User: The target is a nucleotidyltransferase: MWELEQNEVLRDCISRFERLAIPYMLTGSMAMVYWAMPRTTTDIDIVVELTVEDAGDFIDAFSLDYYIPQDWVREAIRLRRMFNILNQNTIVKVDCIIRKDDDFHLNAFERRLRVNYTGDLELWIITKEDLILSKLDWARDTHSELQMRDVVGILRNGYDIEYVDFWASRVGLADMLAECRSLLRGE

The starting binder is a nanobody, numbered sequentially: EVQLLESGGGEVQPGGSLRLSCAASGFTFSKSEMSWYRQAPGKQREWVSVIQSDGSTNYAESVKGRFTISRDNAKNTLYLQMSSLRAEDTAVYYCVRVAWYKNEEGVNVIIYWGQGTLVTVKP

Predicted starting complex, target first:
Amino acid sequence: MWELEQNEVLRDCISRFERLAIPYMLTGSMAMVYWAMPRTTTDIDIVVELTVEDAGDFIDAFSLDYYIPQDWVREAIRLRRMFNILNQNTIVKVDCIIRKDDDFHLNAFERRLRVNYTGDLELWIITKEDLILSKLDWARDTHSELQMRDVVGILRNGYDIEYVDFWASRVGLADMLAECRSLLRGE
Amino acid sequence: EVQLLESGGGEVQPGGSLRLSCAASGFTFSKSEMSWYRQAPGKQREWVSVIQSDGSTNYAESVKGRFTISRDNAKNTLYLQMSSLRAEDTAVYYCVRVAWYKNEEGVNVIIYWGQGTLVTVKP
Repeated sequence: MWELEQNEVLRDCISRFERLAIPYMLTGSMAMVYWAMPRTTTDIDIVVELTVEDAGDFIDAFSLDYYIPQDWVREAIRLRRMFNILNQNTIVKVDCIIRKDDDFHLNAFERRLRVNYTGDLELWIITKEDLILSKLDWARDTHSELQMRDVVGILRNGYDIEYVDFWASRVGLADMLAECRSLLRGE
Repeated sequence: EVQLLESGGGEVQPGGSLRLSCAASGFTFSKSEMSWYRQAPGKQREWVSVIQSDGSTNYAESVKGRFTISRDNAKNTLYLQMSSLRAEDTAVYYCVRVAWYKNEEGVNVIIYWGQGTLVTVKP
């Protein structure tokens, strides 16, 4: 019953991003649900291409029915930092992540896929390979066994090995990738 | 540690009134955005009302004109005065603090929930 709240808030956010012509990409735990095995998740993580010129229209589009600290969000957009917005009615949190400008994040955003996420919801989503790399990057700082297990789950489903090897080497994740592959082989 | 403790729930006849209270501790209440939420049996949570630190308020359409949110900063207490109660107002009512903060990553939010207090409007 409660798992539908995240999907309803995701649908609502996507429709607003598309009306505003804001480029976006679903990532994080809800992208994991699409590419691997469903897990309980409470967060919606969306990479967005927002500029200071977009900030007013973006804030106005959400201000009526989302909690959104307007001045702090304007500052976050200017500084290219993440910010939360919170669906007022459901308390579902949406993590808005300003796309980073390094080669990896630019490449991952350009590679995003248009998919049918659920029966009647089409959206842009991170590729399976870029999700692997993103999860490894997150796990680098926390060394979370849960994040490593998530990566193993994605690896099991087949992926572009050469692509992942190239970027893992380039961004310093090769050792962690090897560890996840070793864990998969030990199954 | 943040604590939110609701009280004032109970049974009431249609058209009746109740006042809910939320005793708050563990944070600077006077600078906080505070809200009431409710959840009827078998239904999704729904927003009822919000009061900002400056005293400005807003209400869900279903309760406008019947409910009044207020705060007493000297007592660290949030209130919900409910009048003209209807059967559809039957729910567990939650005191909620929406806490915004900034760190080096950006703008973040933490949500604190009270334990809830039951309001039953008899059919």

All structures and effects on binding here are computed rather than measured.

What does the binder mutation K102G do? In CDR3, K102 rests on the target's W72 and forms a salt bridge with its E75.

Model: Predicted affinity is about the same, so the starting design remains the parent sequence. Glycine loses the salt bridge and only grazes W72, suggesting that the lysine contributes little.

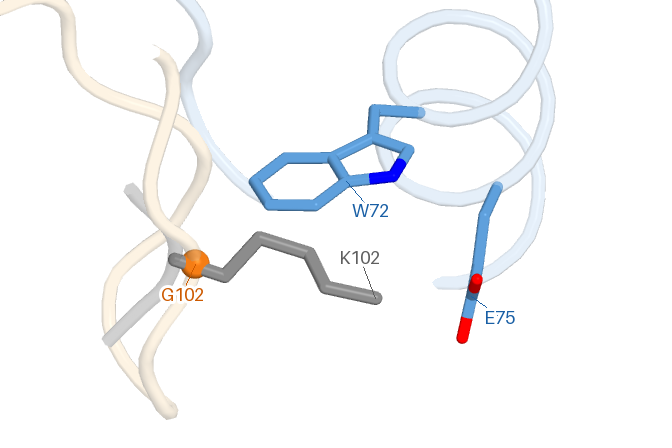
K102G near target W72 and E75, with the old side chain gray, the new one orange and target residues blue. Here and below, any dashes link polar atoms that lie close in one sampled model; only those that persist from model to model count as bonds in the text.

User: What about V107P+V109L in CDR3? V107 touches target W72 and F83 and pairs backbone to backbone with M82 and N84. V109 contacts target N84 and K93.

Model: The modelled interface deteriorates sharply. P107 touches target P69, W72 and F83 but loses both backbone hydrogen bonds, while L109 shifts toward target Y67 and L86. Proline lacks an amide hydrogen and may disrupt the strand pairing, though either mutation could be responsible.

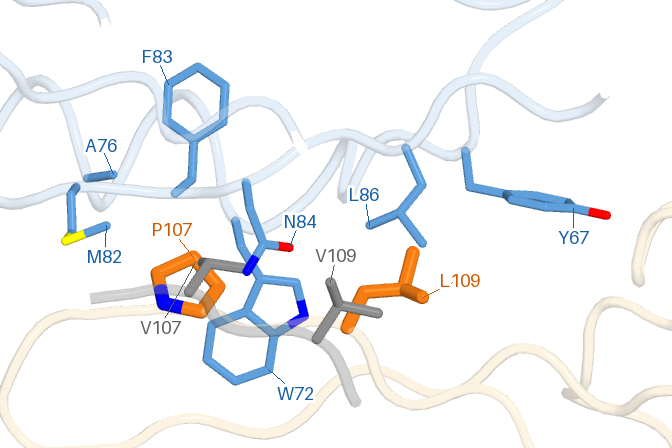
V107P+V109L with target Y67, W72, M82, F83, N84 and L86.

User: And V107Q alone, replacing that valine beside target W72 and F83?

Model: This mutant is inferior by the score. Glutamine keeps the valine's contacts, reaches target P69 and adds a hydrogen bond to the target's N84 backbone. The contacts don't explain the decline, but burying a polar group beside aromatic rings may be costly.

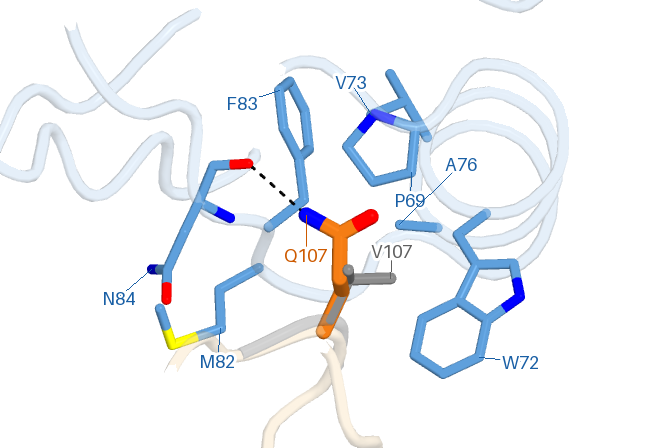
V107Q with target P69, W72, M82, F83 and N84.

User: How does V107H+V109H fare, replacing both valines along the target's strand around N84?

Model: Predicted affinity decreases greatly. H107 still touches target W72 and F83, and H109 meets target L86 and K93. However, the backbone bonds from binder position 109 to target N84 and from binder E105 to target M82 disappear. One or both rings may be too bulky or polar for close pairing.

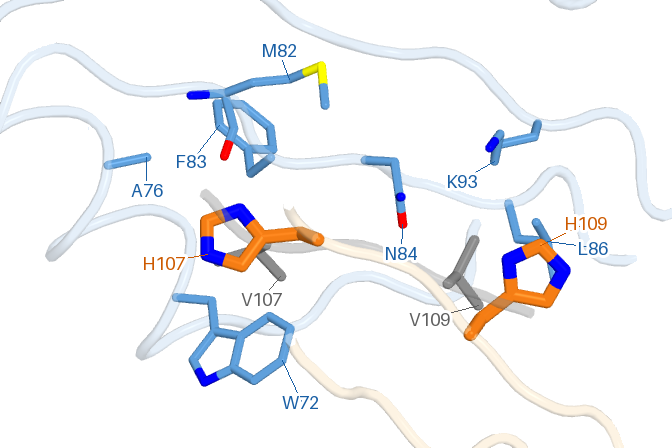
V107H+V109H with target W72, M82, F83, N84, L86 and K93.

User: W100 in CDR3 lies against target Y67, P69, W72 and N84. What happens with W100L?

Model: The mutant is far inferior by the score, and no reliable binding arrangement is predicted. Leucine probably cannot span the surface that the broad indole ring covers.

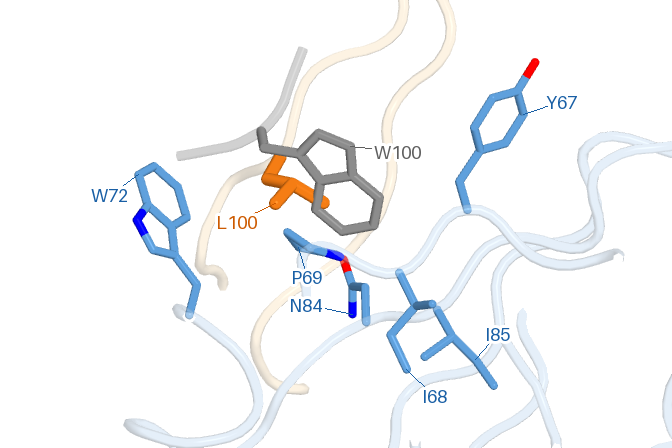
W100L laid onto the parent's pose, with target Y67, P69, W72 and N84.

User: And W100L+V107A, changing two residues that both touch target W72?

Model: Predicted affinity decreases steeply, and again the binder cannot be placed with confidence. W100L is damaging enough alone, so the alanine's effect is unclear.

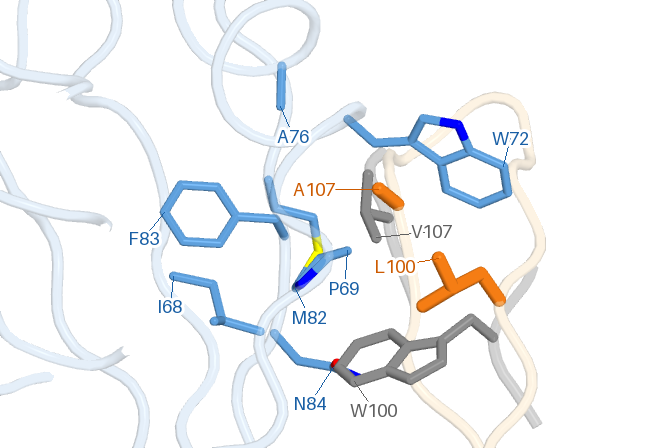
W100L+V107A with target P69, W72, M82, F83 and N84.

User: What does K102N do to the lysine's site by target W72 and E75?

Model: It is about level by the score and is not carried forward. Asparagine stays against W72, while the salt bridge and binder E105's backbone bond to target M82 are lost. As with glycine, the charge seems dispensable.

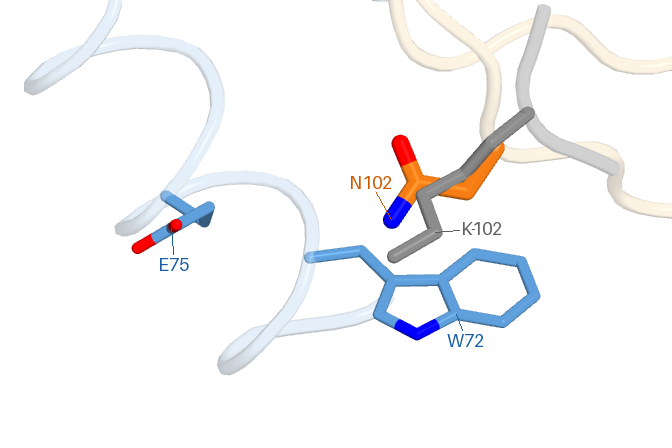
K102N with target W72 and E75.

User: I111 in CDR3 sits against target L86 and I91. What about I111L?

Model: The modelled interface improves, and this mutant becomes the parent sequence. Leucine touches the same hydrophobic pair. Elsewhere, binder Y37 and V50 gain packing against target Y67, and binder N58 hydrogen-bonds to the target's L64 backbone, while binder Q44 and V98 lose contact with target E5 and L86, respectively. Leucine's different branching may let the nanobody settle more favorably.

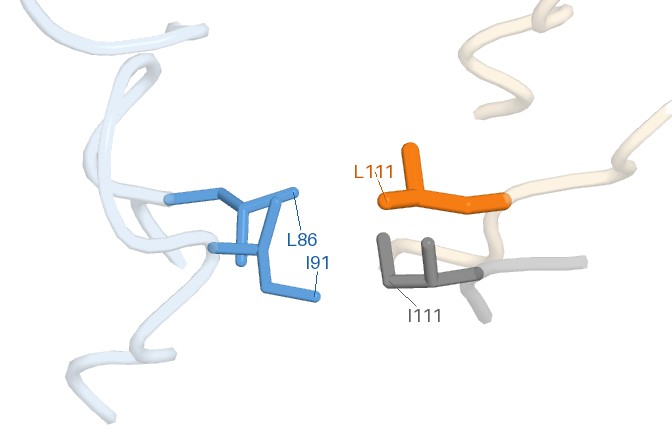
I111L with target L86 and I91.

User: N108 in CDR3 only brushes target M82 and N84. How does N108S compare with the new parent?

Model: Predicted affinity decreases. Serine keeps a faint contact with N84 but no longer reaches M82. That loss may matter, although so light a contact is thin evidence.

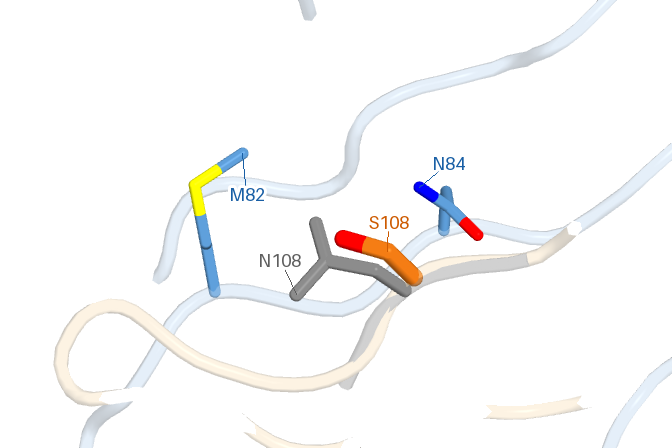
N108S with target M82 and N84.

User: What about K102P+N108F? The lysine contacts target W72 and E75, and the asparagine skims target M82 and N84.

Model: This mutant is superior by the score, so both mutations join I111L in the parent sequence. P102 keeps the W72 contact without the salt bridge, F108 packs against M82, and binder V107 now reaches target P69. Phenylalanine plausibly suits the nonpolar methionine, and proline may stiffen the loop, but their contributions cannot be separated.

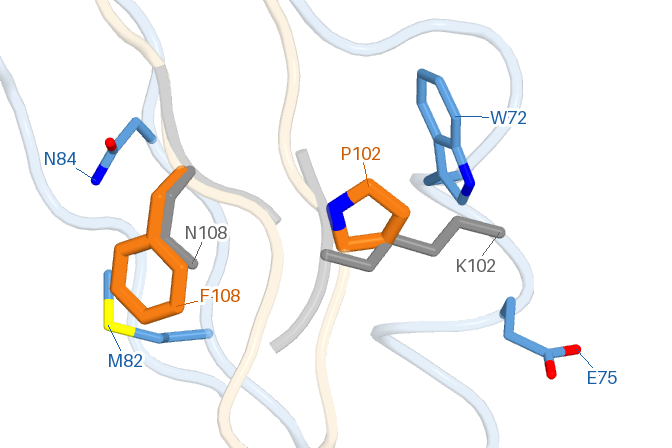
K102P+N108F with target W72, E75, M82 and N84.

User: And V98Y+V107A? In CDR3, V98 touches target Y67, while V107 now meets target P69, W72 and F83.

Model: There is a large decrease in predicted affinity. A107 retains the backbone pairing and W72 but loses P69 and F83. Y98 still touches Y67, yet binder S35 and Y37 lose their hydrogen bonds to it. Crowding at one site and a gap at the other could both contribute.

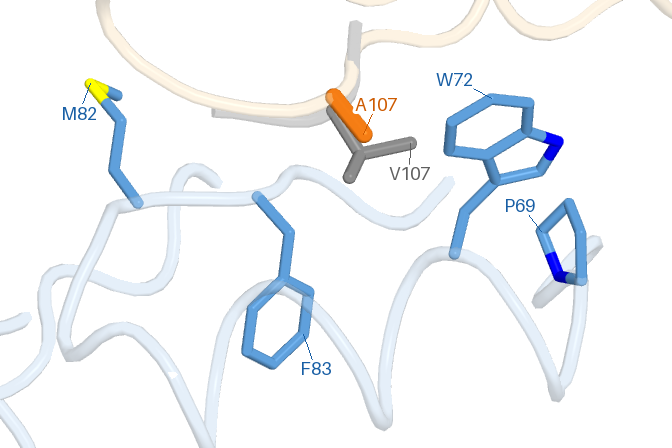
The V107A mutation of this pair, with target P69, W72, M82 and F83.

User: S35 in CDR1 hydrogen-bonds to target Y67. What does S35R do?

Model: It is far inferior by the score, with no dependable pose to inspect. A long, charged arginine probably cannot fit where the small serine meets the tyrosine.

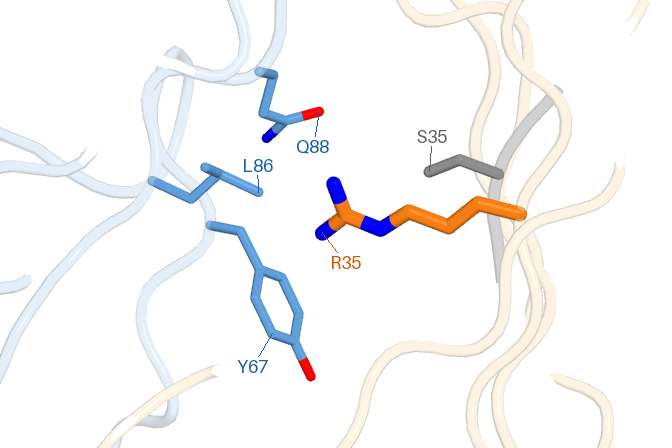
S35R with target Y67, L86 and Q88.

User: What about V98S, at the valine lying against target Y67?

Model: The modelled interface deteriorates severely. Serine still contacts Y67, so the contacts alone don't explain it. A small hydroxyl may be a poor substitute for valine's nonpolar bulk beside the ring.

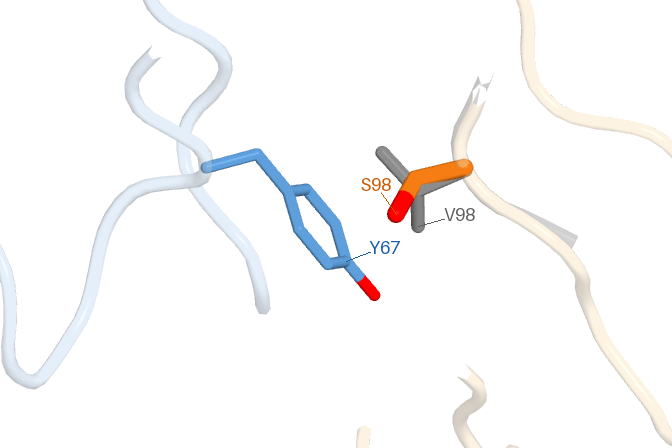
V98S with target Y67.

User: And V98M, at the same contact with target Y67?

Model: Predicted affinity again decreases sharply. Methionine touches Y67, but binder V109 loses contact with target L86. Being hydrophobic seems insufficient here, and valine's compact, branched shape probably matters too.

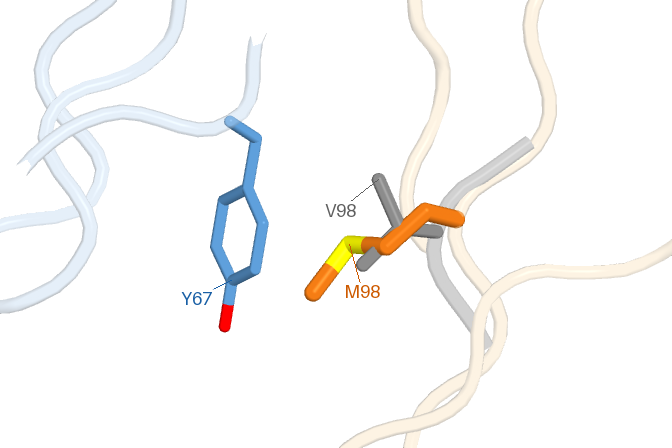
V98M with target Y67.

User: Binder F108 rests on target M82. How does F108D fare?

Model: The mutant is inferior by the score, so F108 stays. Aspartate loses M82 and only grazes target N84. Like the serine result, this suggests that the position benefits from reaching the methionine, which a short, charged side chain does poorly.

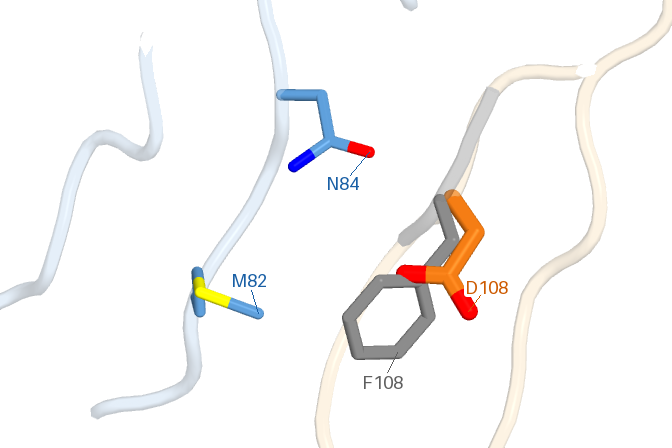
F108D with target M82 and N84.

User: Which design ranks highest overall, and what does this target want from a binder?

Model: The best is K102P+N108F+I111L, far superior to the start by the score and with a confidently predicted interface: EVQLLESGGGEVQPGGSLRLSCAASGFTFSKSEMSWYRQAPGKQREWVSVIQSDGSTNYAESVKGRFTISRDNAKNTLYLQMSSLRAEDTAVYYCVRVAWYPNEEGVFVILYWGQGTLVTVKP

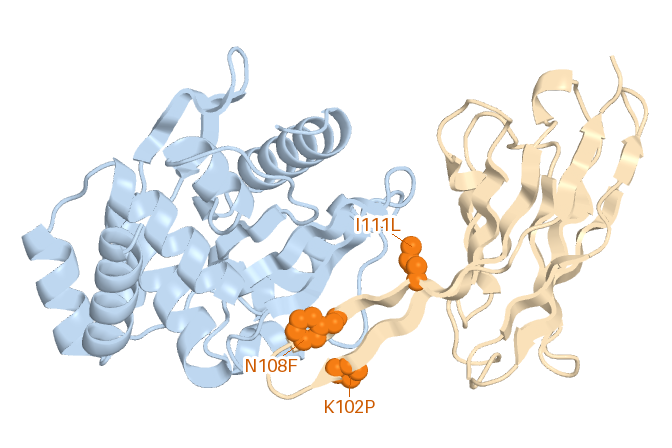
The whole final complex, with the target pale blue, the binder pale orange and the side chains of K102P+N108F+I111L as orange spheres.

The predictions favor a close fit around target Y67, with a broad aromatic ring at binder W100, a compact hydrophobic side chain at V98, and hydrogen bonds from S35 and Y37. They also favor CDR3 backbone pairing with target M82 and N84, with valines at binder positions 107 and 109.

Leucine is preferred over isoleucine at binder position 111, against target L86 and I91. Phenylalanine at binder position 108 covers target M82 in the best design, alongside proline at 102, a tolerant position whose salt bridge appears unnecessary.

The predictions disfavor shrinking binder W100 to leucine, putting arginine at 35, making 98 polar or longer, placing polar residues at 107 or short polar ones at 108, and changes that disturb the backbone pairing.